# Fitting a nanobody to a bacterial PTS EIIB domain

How do you grip a greasy patch that has charges around its rim? That is the problem posed by this site on a bacterial PTS EIIB type-2 domain-containing protein. Phenylalanine, methionine and isoleucine side chains offer nonpolar surface to bury, while the acidic residues beside them need either water or a suitable partner.

Here is the target: MKILAVCGSGLGSSFMLEMNVQQILGELGVSGIEVEHSDLSSATPDSADLFIAAKDIAEGMGHLGEVIVIESIIDMDGLRAKLKEVLAQKGLL

And here is our starting nanobody: DVQLQESGGGSVQAGGSLTLSCTASGLISRIVYFGWYRQAPGKERELIATILDDGTTLYKDSVQGRFIITRDNTGDNTKSTVTLQMNRLKPEDTAVYYCNTVDRVTRKQTWGQGTRVTVSS

Structure prediction before any mutation:
Amino acid sequence: MKILAVCGSGLGSSFMLEMNVQQILGELGVSGIEVEHSDLSSATPDSADLFIAAKDIAEGMGHLGEVIVIESIIDMDGLRAKLKEVLAQKGLL
Amino acid sequence: DVQLQESGGGSVQAGGSLTLSCTASGLISRIVYFGWYRQAPGKERELIATILDDGTTLYKDSVQGRFIITRDNTGDNTKSTVTLQMNRLKPEDTAVYYCNTVDRVTRKQTWGQGTRVTVSS
């Protein structure tokens, strides 16, 4: 399974979102998930199985498939809750 | 490796201000962002502010408009200083404050030792 953290172009924000996802996966004890980062213009439906973005970026991601939407990349509580829910639904927890 | 050291903590009455500093040294050219976290008594550590390598700043809602993160980009490629200006402090801001960064290449997180802030009513 591959997760892609997506933010606006030219910013380190997608890297931070990737690191936040990695930290939460570590907290949850989940392994075997590849996490990468990208800007929105580089993301395609084939880029990952699951996408994560903040609300304003996610509005442009309707073509990519399954997207986890968070309020902000700094919102660790929101990200943790959404990841727990989706991973449990997929049987990865 | 990168080393981080926080300073500037102390005691202040509600409504007051403090400025925290975080000095990064070592292999700082690989740093992508800095984050400020805090851990209040009996609570988990929480991310409250971040500054990215392009200067973009983000804040948790609880501190938005009161806290200002800045980074000194002048001069020395062996050290970098990040500050957190904390204004209109409230008793609920009482915590140990940590700065944090990540090496872009190794993806290793580095944490400072923490600096205590106490806000009395």
């Amino acid at each position: 399974m591959k997760i892609l953290a997506v933010c606006g172009s030219g910013l380190g924000s997608s890297f931070m979102l990737e690191m936040n996802v990695q930290q939460i996966l570590g907290e949850l004890g989940v392994s075997g998930i590849e996490v990468e980062h990208s800007d929105l213009s580089s993301a395609t439906p084939d880029s990952a199985d699951l996408f994560i973005a903040a609300k304003d970026i996610a509005e442009g991601m309707g073509h990519l498939g399954e997207v986890i939407v968070i309020e902000s990349i700094i919102d660790m509580d929101g990200l943790r809750a959404k990841l727990k829910e989706v991973l449990a639904q997929k049987g990865l927890l | 490796d990168v080393q981080l050291q926080e300073s500037g903590g102390g005691s202040v009455q509600a409504g007051g201000s403090l400025t925290l500093s975080c000095t990064a040294s070592g292999l700082i050219s690989r740093i992508v962002y800095f984050g400020w976290y805090r851990q209040a008594p009996g609570k988990e550590r929480e991310l409250i502010a971040t500054i990215l390598d392009d200067g973009t700043t983000l804040y948790k809602d609880s501190v938005q408009g009161r806290f200002i993160i800045t980074r000194d980009n002048t001069g020395d490629n062996t050290k970098s200083t990040v500050t957190l200006q904390m204004n209109r402090l409230k008793p609920e801001d009482t915590a140990v404050y940590y700065c944090n960064t990540v090496d872009r290449v190794t993806r290793k997180q580095t944490w400072g030792q923490g600096t205590r802030v106490t806000v009395s009513s």

Every structure and binding effect you will meet is predicted by computer, not measured. Numbering runs sequentially along each chain, with no antibody scheme.

At the start, the binder's Val32, Tyr33, Val102, Arg104 and Arg107 surround target Phe15. Its Leu47, Thr50 and Leu58 gather around target Ile74, and its Lys60 pairs with target Asp77. Each round modifies the running best, initially this design.

## Round 1: T50R

T50R is predicted to be strongly unfavorable for binding. Binder Thr50, in CDR2, sits against target Met16 and Ile74, and with arginine the complex has no reliable model. A long, charged side chain probably fits poorly between those nonpolar neighbors.

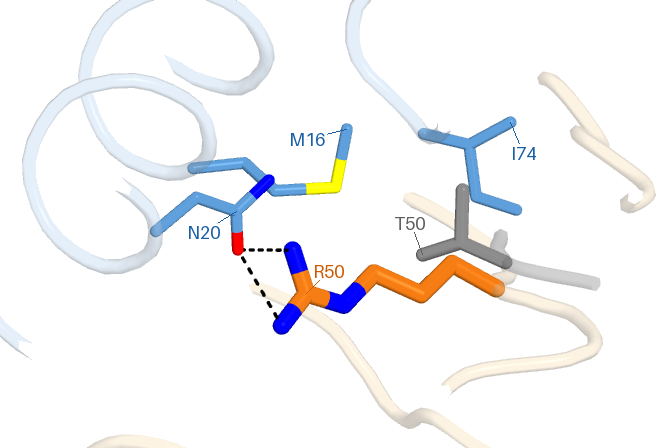
T50R near target Met16, Asn20 and Ile74, with the old side chain gray, the new one orange and target residues blue. These views use one predicted model apiece and draw its polar contacts as dashes; the text follows the consensus of the predictions, so the two can differ.

## Round 2: Y33G/R107D

Y33G/R107D seems, in the prediction, to hurt binding badly, and again no trustworthy pose emerges. Glycine removes a CDR1 ring that covers target Phe15 and Met16. Aspartate replaces the CDR3 arginine paired with target Glu18, inviting repulsion. Either could be responsible.

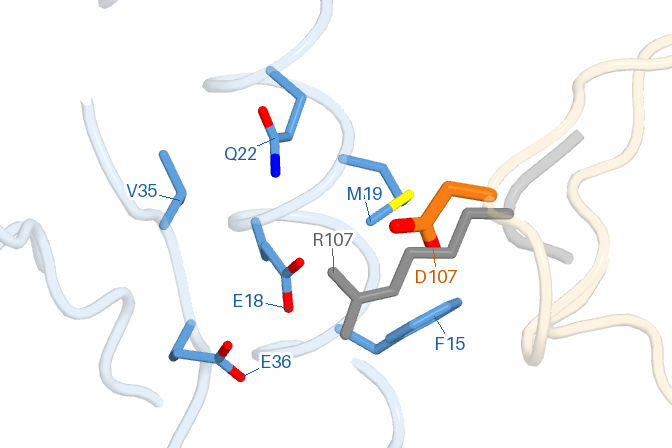
R107D, laid onto the earlier pose, near target Phe15, Glu18 and Met19.

## Round 3: L58N/R107Y

The L58N/R107Y variant's affinity is estimated to be far below that of the running best, and its placement is uncertain. Asparagine puts a polar group where CDR2 meets target Ile73 and Ile74, while tyrosine cannot preserve the salt bridge to Glu18. We cannot separate their costs.

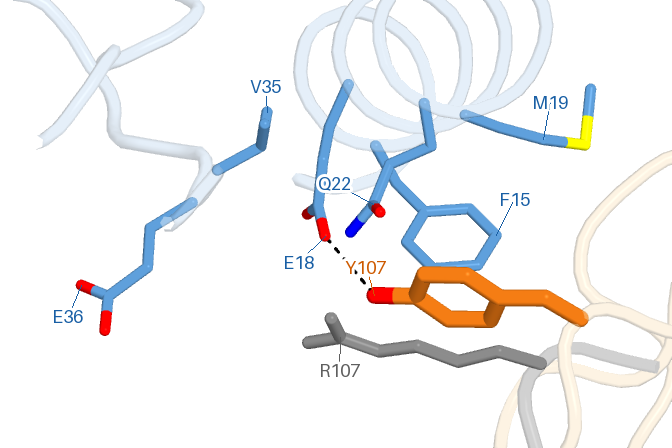
R107Y near target Phe15, Glu18 and Met19.

## Round 4: R104Y

R104Y is computed to be strongly favorable and joins the running best. In CDR3, the arginine touches only target Phe15. Tyrosine keeps that contact, reaches Leu11 and His37, and hydrogen-bonds to the histidine. A flat ring with a polar tip appears well suited to this mixed surface.

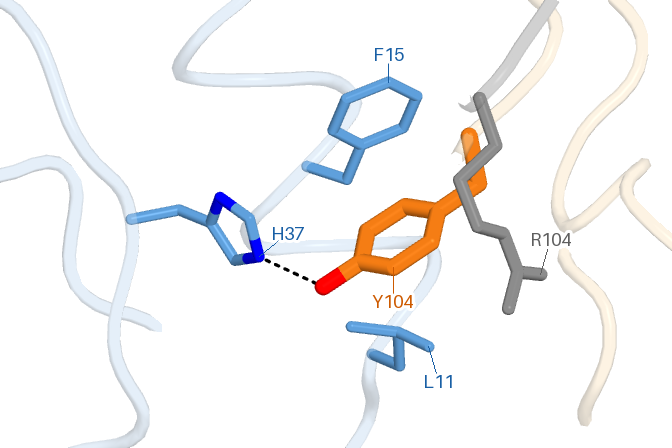
R104Y beside target Leu11, Phe15 and His37.

## Round 5: V32S/D53L

V32S/D53L seems to hurt predicted binding. Val32, in CDR1, now lies against target Leu11, Gly12 and Phe15, but serine retains only Phe15, and binder Tyr104 also loses Leu11. In CDR2, Leu53 gives up the aspartate's glancing contacts. Reduced cover over Leu11 is a plausible explanation.

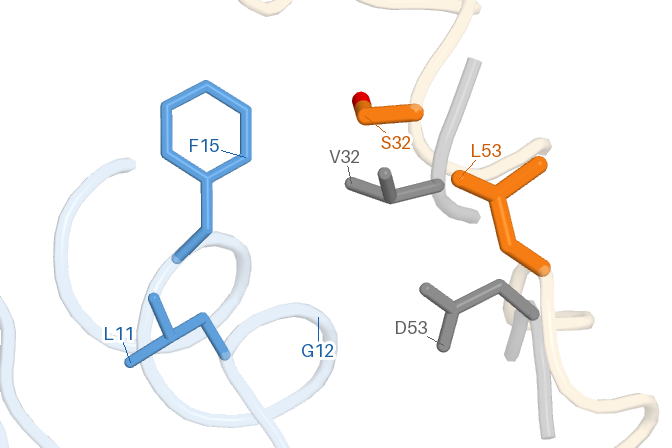
V32S/D53L with target Leu11, Gly12 and Phe15.

## Round 6: T50S/R107K

The T50S/R107K variant's estimated affinity is close to that of the running best, which stays in place. Serine keeps target Met16 but loses Ile74. Lysine preserves the salt bridge to Glu18 and adds Met19. Both changes conserve the basic chemistry, which may explain the tolerance.

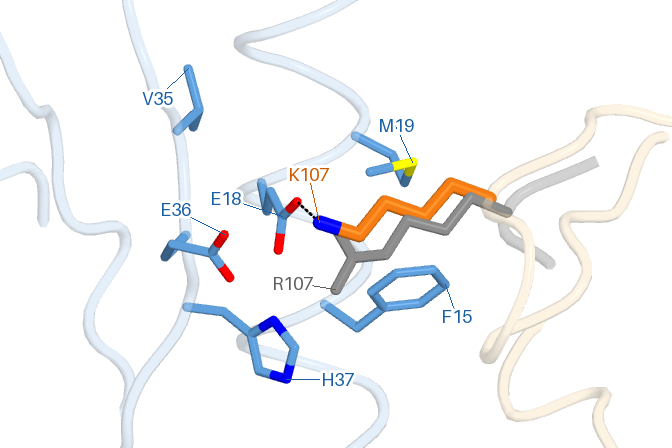
R107K near target Phe15, Glu18 and Met19.

## Round 7: V32L/Q109P

V32L/Q109P is predicted to be favorable, and both changes carry forward. Leucine meets the same target residues as valine: Leu11, Gly12 and Phe15. Position 109, in CDR3, has no lasting contact before or after. Fuller packing or a stiffer loop might help, but the contacts don't tell us.

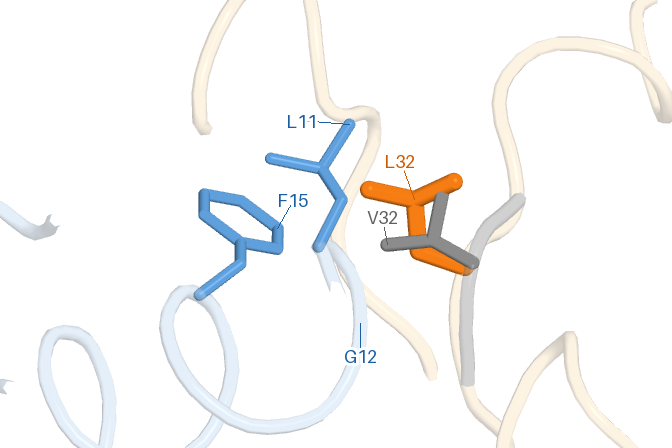
V32L against target Leu11, Gly12 and Phe15.

## Round 8: D103S

D103S seems to hurt modelled binding severely. Binder Asp103 only grazes target Phe15, and serine makes no stable contact. Yet elsewhere, Leu32 loses target Gly12, Val102 loses Met19, and Tyr37 finds Asn20. Perhaps the aspartate supports the shape of CDR3, and the whole binder shifts without it.

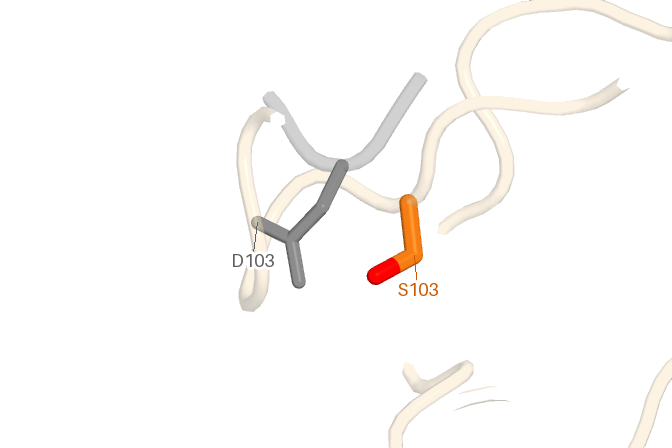
D103S, with the old binder laid onto the new pose and no target residue near enough to draw.

## Round 9: V102A/R107K

The V102A/R107K variant's affinity is estimated to exceed that of the running best, so it takes over. Alanine, in CDR3, still touches target Phe15 and Met19, while lysine pairs with both Glu18 and Glu36. Binder Tyr33 and Pro109 reach Met19, and framework Tyr37 hydrogen-bonds to target Gln23. The smaller side chain may let the surfaces settle together, though neither change is tested alone.

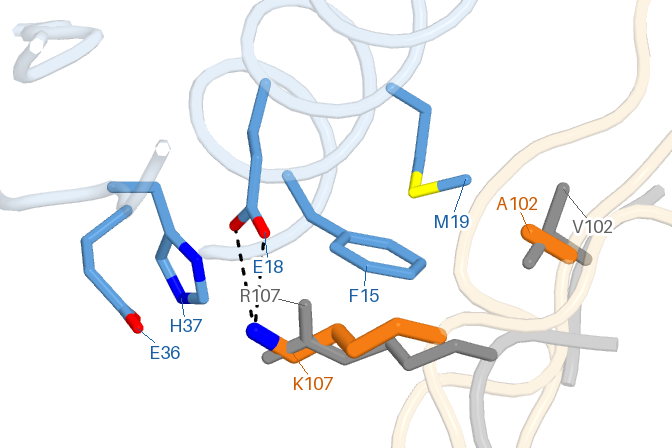
V102A/R107K near target Phe15, Glu18, Met19 and Glu36.

## Round 10: Y33L/L52I

Y33L/L52I is unfavorable for binding in the model. Leu33 keeps target Phe15 and Met16 but loses Met19. In CDR2, Ile52 keeps Ser13 and trades Ile73 for Gly12. Both replacements are hydrophobic, so shape and reach probably matter too.

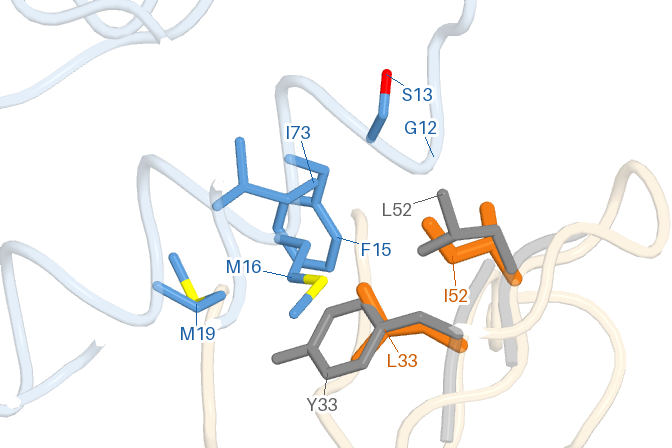
Y33L/L52I with target Gly12, Ser13, Phe15, Met16, Met19 and Ile73.

## Round 11: L32S/Y33L

L32S/Y33L seems to weaken predicted binding greatly. Serine loses target Leu11 and merely brushes Gly12 and Phe15, while Leu33 holds only Met16. Binder Glu46 also ends up near target Asp77, a like charge. Trimming both CDR1 side chains apparently loosens the grip on Phe15.

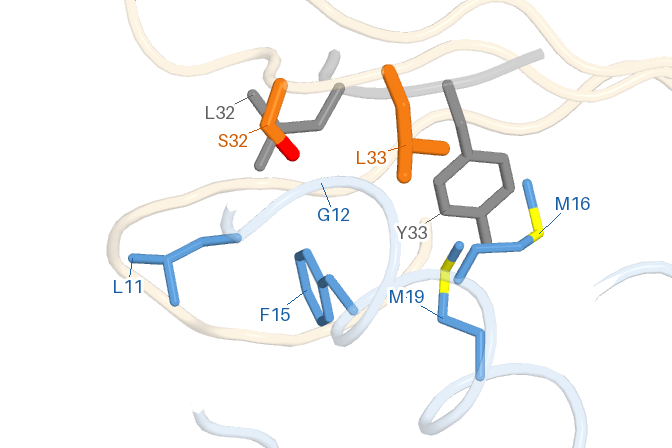
L32S/Y33L near target Leu11, Gly12, Phe15, Met16 and Met19.

## Round 12: L32D/Y104L

The L32D/Y104L variant's estimated affinity is lower than that of the running best. Aspartate, costly to bury, hardly meets the target surface that Leu32 covers. Leu104 keeps Phe15 but loses His37 and its hydrogen bond. Neither replacement reaches target Leu11, which likely contributes.

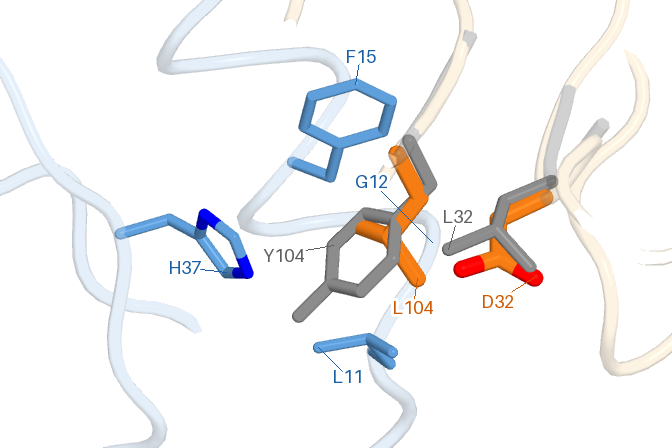
L32D/Y104L beside target Leu11, Gly12, Phe15 and His37.

## Round 13: Y104G/K107D

Y104G/K107D is computed to be highly unfavorable. Glycine surrenders all the tyrosine's contacts. Aspartate still touches target Phe15 but cannot pair with Glu18 or Glu36. Lost packing and reversed charge could each play a part.

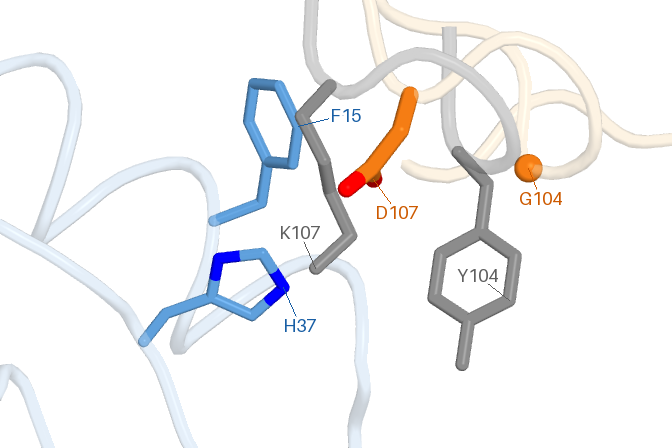
Y104G/K107D near target Phe15 and His37, with the old binder laid onto the new pose.

## Round 14: T50S/K107R

T50S/K107R seems to matter little for predicted binding and is not kept. Serine maintains the contact with target Met16, and arginine, like lysine, bridges to Glu18 and Glu36. Together with round 6, this suggests either positive residue serves, and points tentatively to alanine for the gain in round 9.

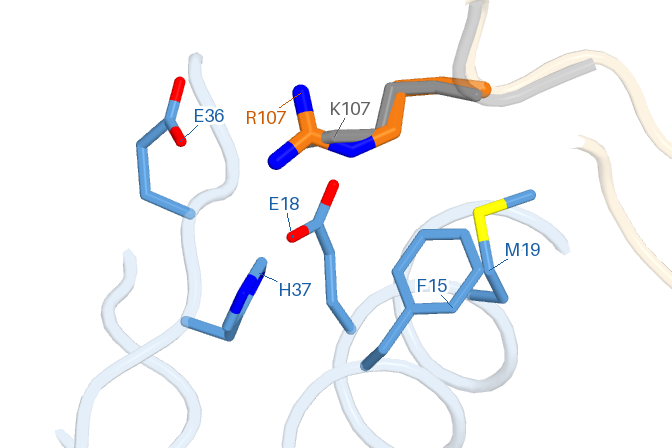
K107R near target Phe15, Glu18 and Glu36.

## Round 15: A102I/Y104M

The A102I/Y104M variant's affinity is estimated to fall far below that of the running best. Isoleucine adds bulk against target Phe15 and Met19 without finding new partners. Methionine keeps Phe15 but loses Leu11 and His37, and binder Tyr37 lets go of target Gln23. Crowding may compound the loss of the ring.

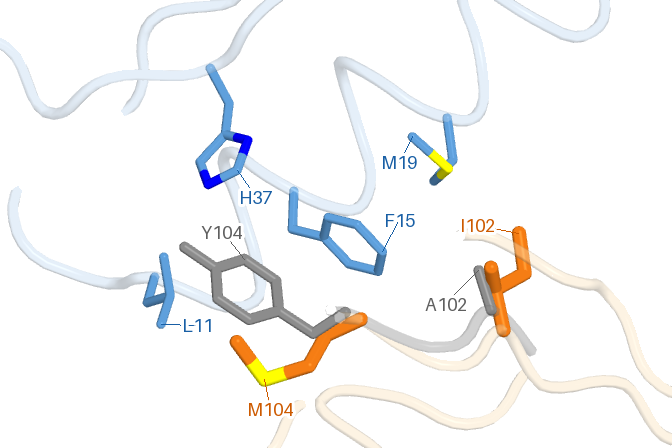
A102I/Y104M with target Leu11, Phe15, Met19 and His37.

## Round 16: D53K

D53K is predicted to be roughly neutral and is not adopted. The aspartate just skims target Gly12, and lysine finds no lasting partner. Tolerating a charge reversal suggests this position contributes little directly.

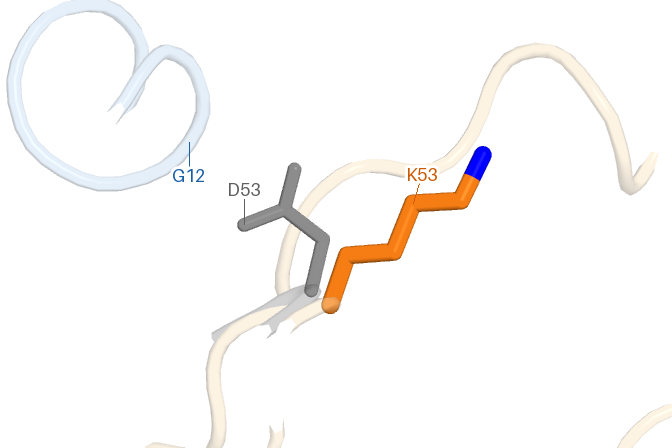
D53K near target Gly12.

## Round 17: L52Y

L52Y seems to hurt computed binding sharply. Tyrosine keeps target Ser13 and gains Gly12 and Met16, but loses Ile73. Binder Leu58 also comes away from Ile73 and Ile74. The larger ring may pry CDR2 off that loop, so the new contacts come at a price.

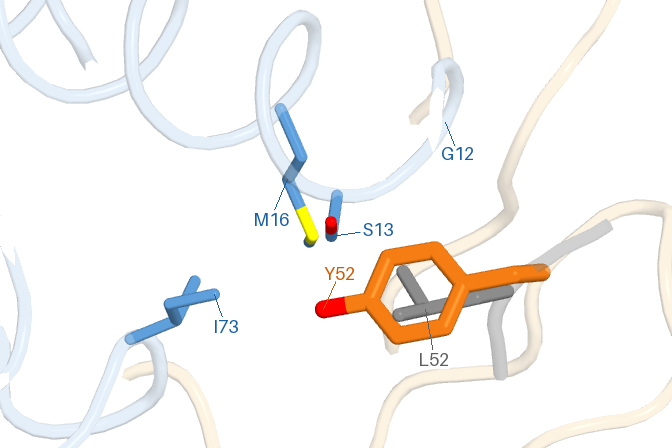
L52Y among target Gly12, Ser13, Met16 and Ile73.

## Round 18: Y59E

The Y59E variant's estimated affinity is about that of the running best, which is retained. At this CDR2 position, both tyrosine and glutamate only brush target Ile74, so the new charge can presumably stay in water.

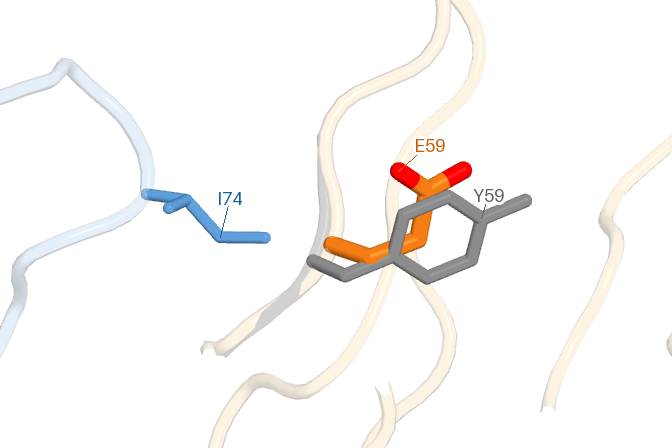
Y59E near target Ile74.

## The resulting design

The overall best comes from round 9 and carries V32L/V102A/R104Y/R107K/Q109P. Its interface is modelled with confidence, and its predicted binding is far better than at the start.

Here is its sequence: DVQLQESGGGSVQAGGSLTLSCTASGLISRILYFGWYRQAPGKERELIATILDDGTTLYKDSVQGRFIITRDNTGDNTKSTVTLQMNRLKPEDTAVYYCNTADYVTKKPTWGQGTRVTVSS

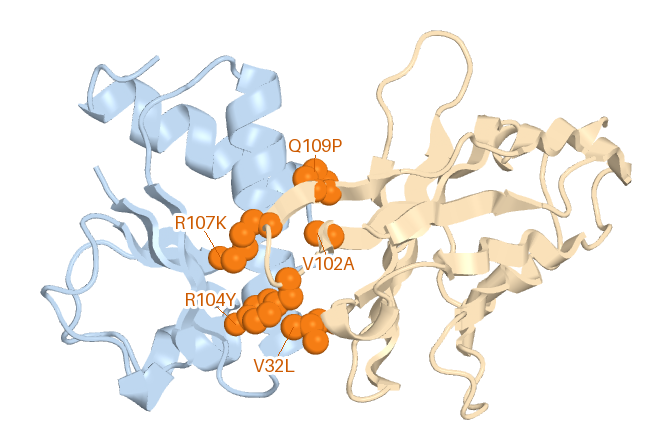
The whole final complex, with the target pale blue, the binder pale orange and side chains differing from the start as orange spheres.

## What this target wants

The predictions favor enclosing target Phe15 and its neighbors with hydrophobic Leu32, aromatic Tyr33 and a small residue at binder position 102. The clearest single gain is Tyr104, whose ring reaches target Leu11 and whose hydroxyl can hydrogen-bond to His37. Binder position 107 should be lysine or arginine, facing target Glu18 and Glu36.

Across target Met16, Ile73 and Ile74, the models favor the binder's leucines at 47, 52 and 58, with threonine or serine at 50. The binder's Lys60 and Tyr37 supply polar links to target Asp77 and Gln23, although neither they nor Leu47 are varied here. Binder positions 53 and 59 look more forgiving.

Avoid arginine at binder position 50, tyrosine at 52, and losing Asp103 despite its slight contact. Evidence from paired changes also argues against small polar residues at 32, giving up the tyrosines at 33 or 104, and removing the positive charge at 107.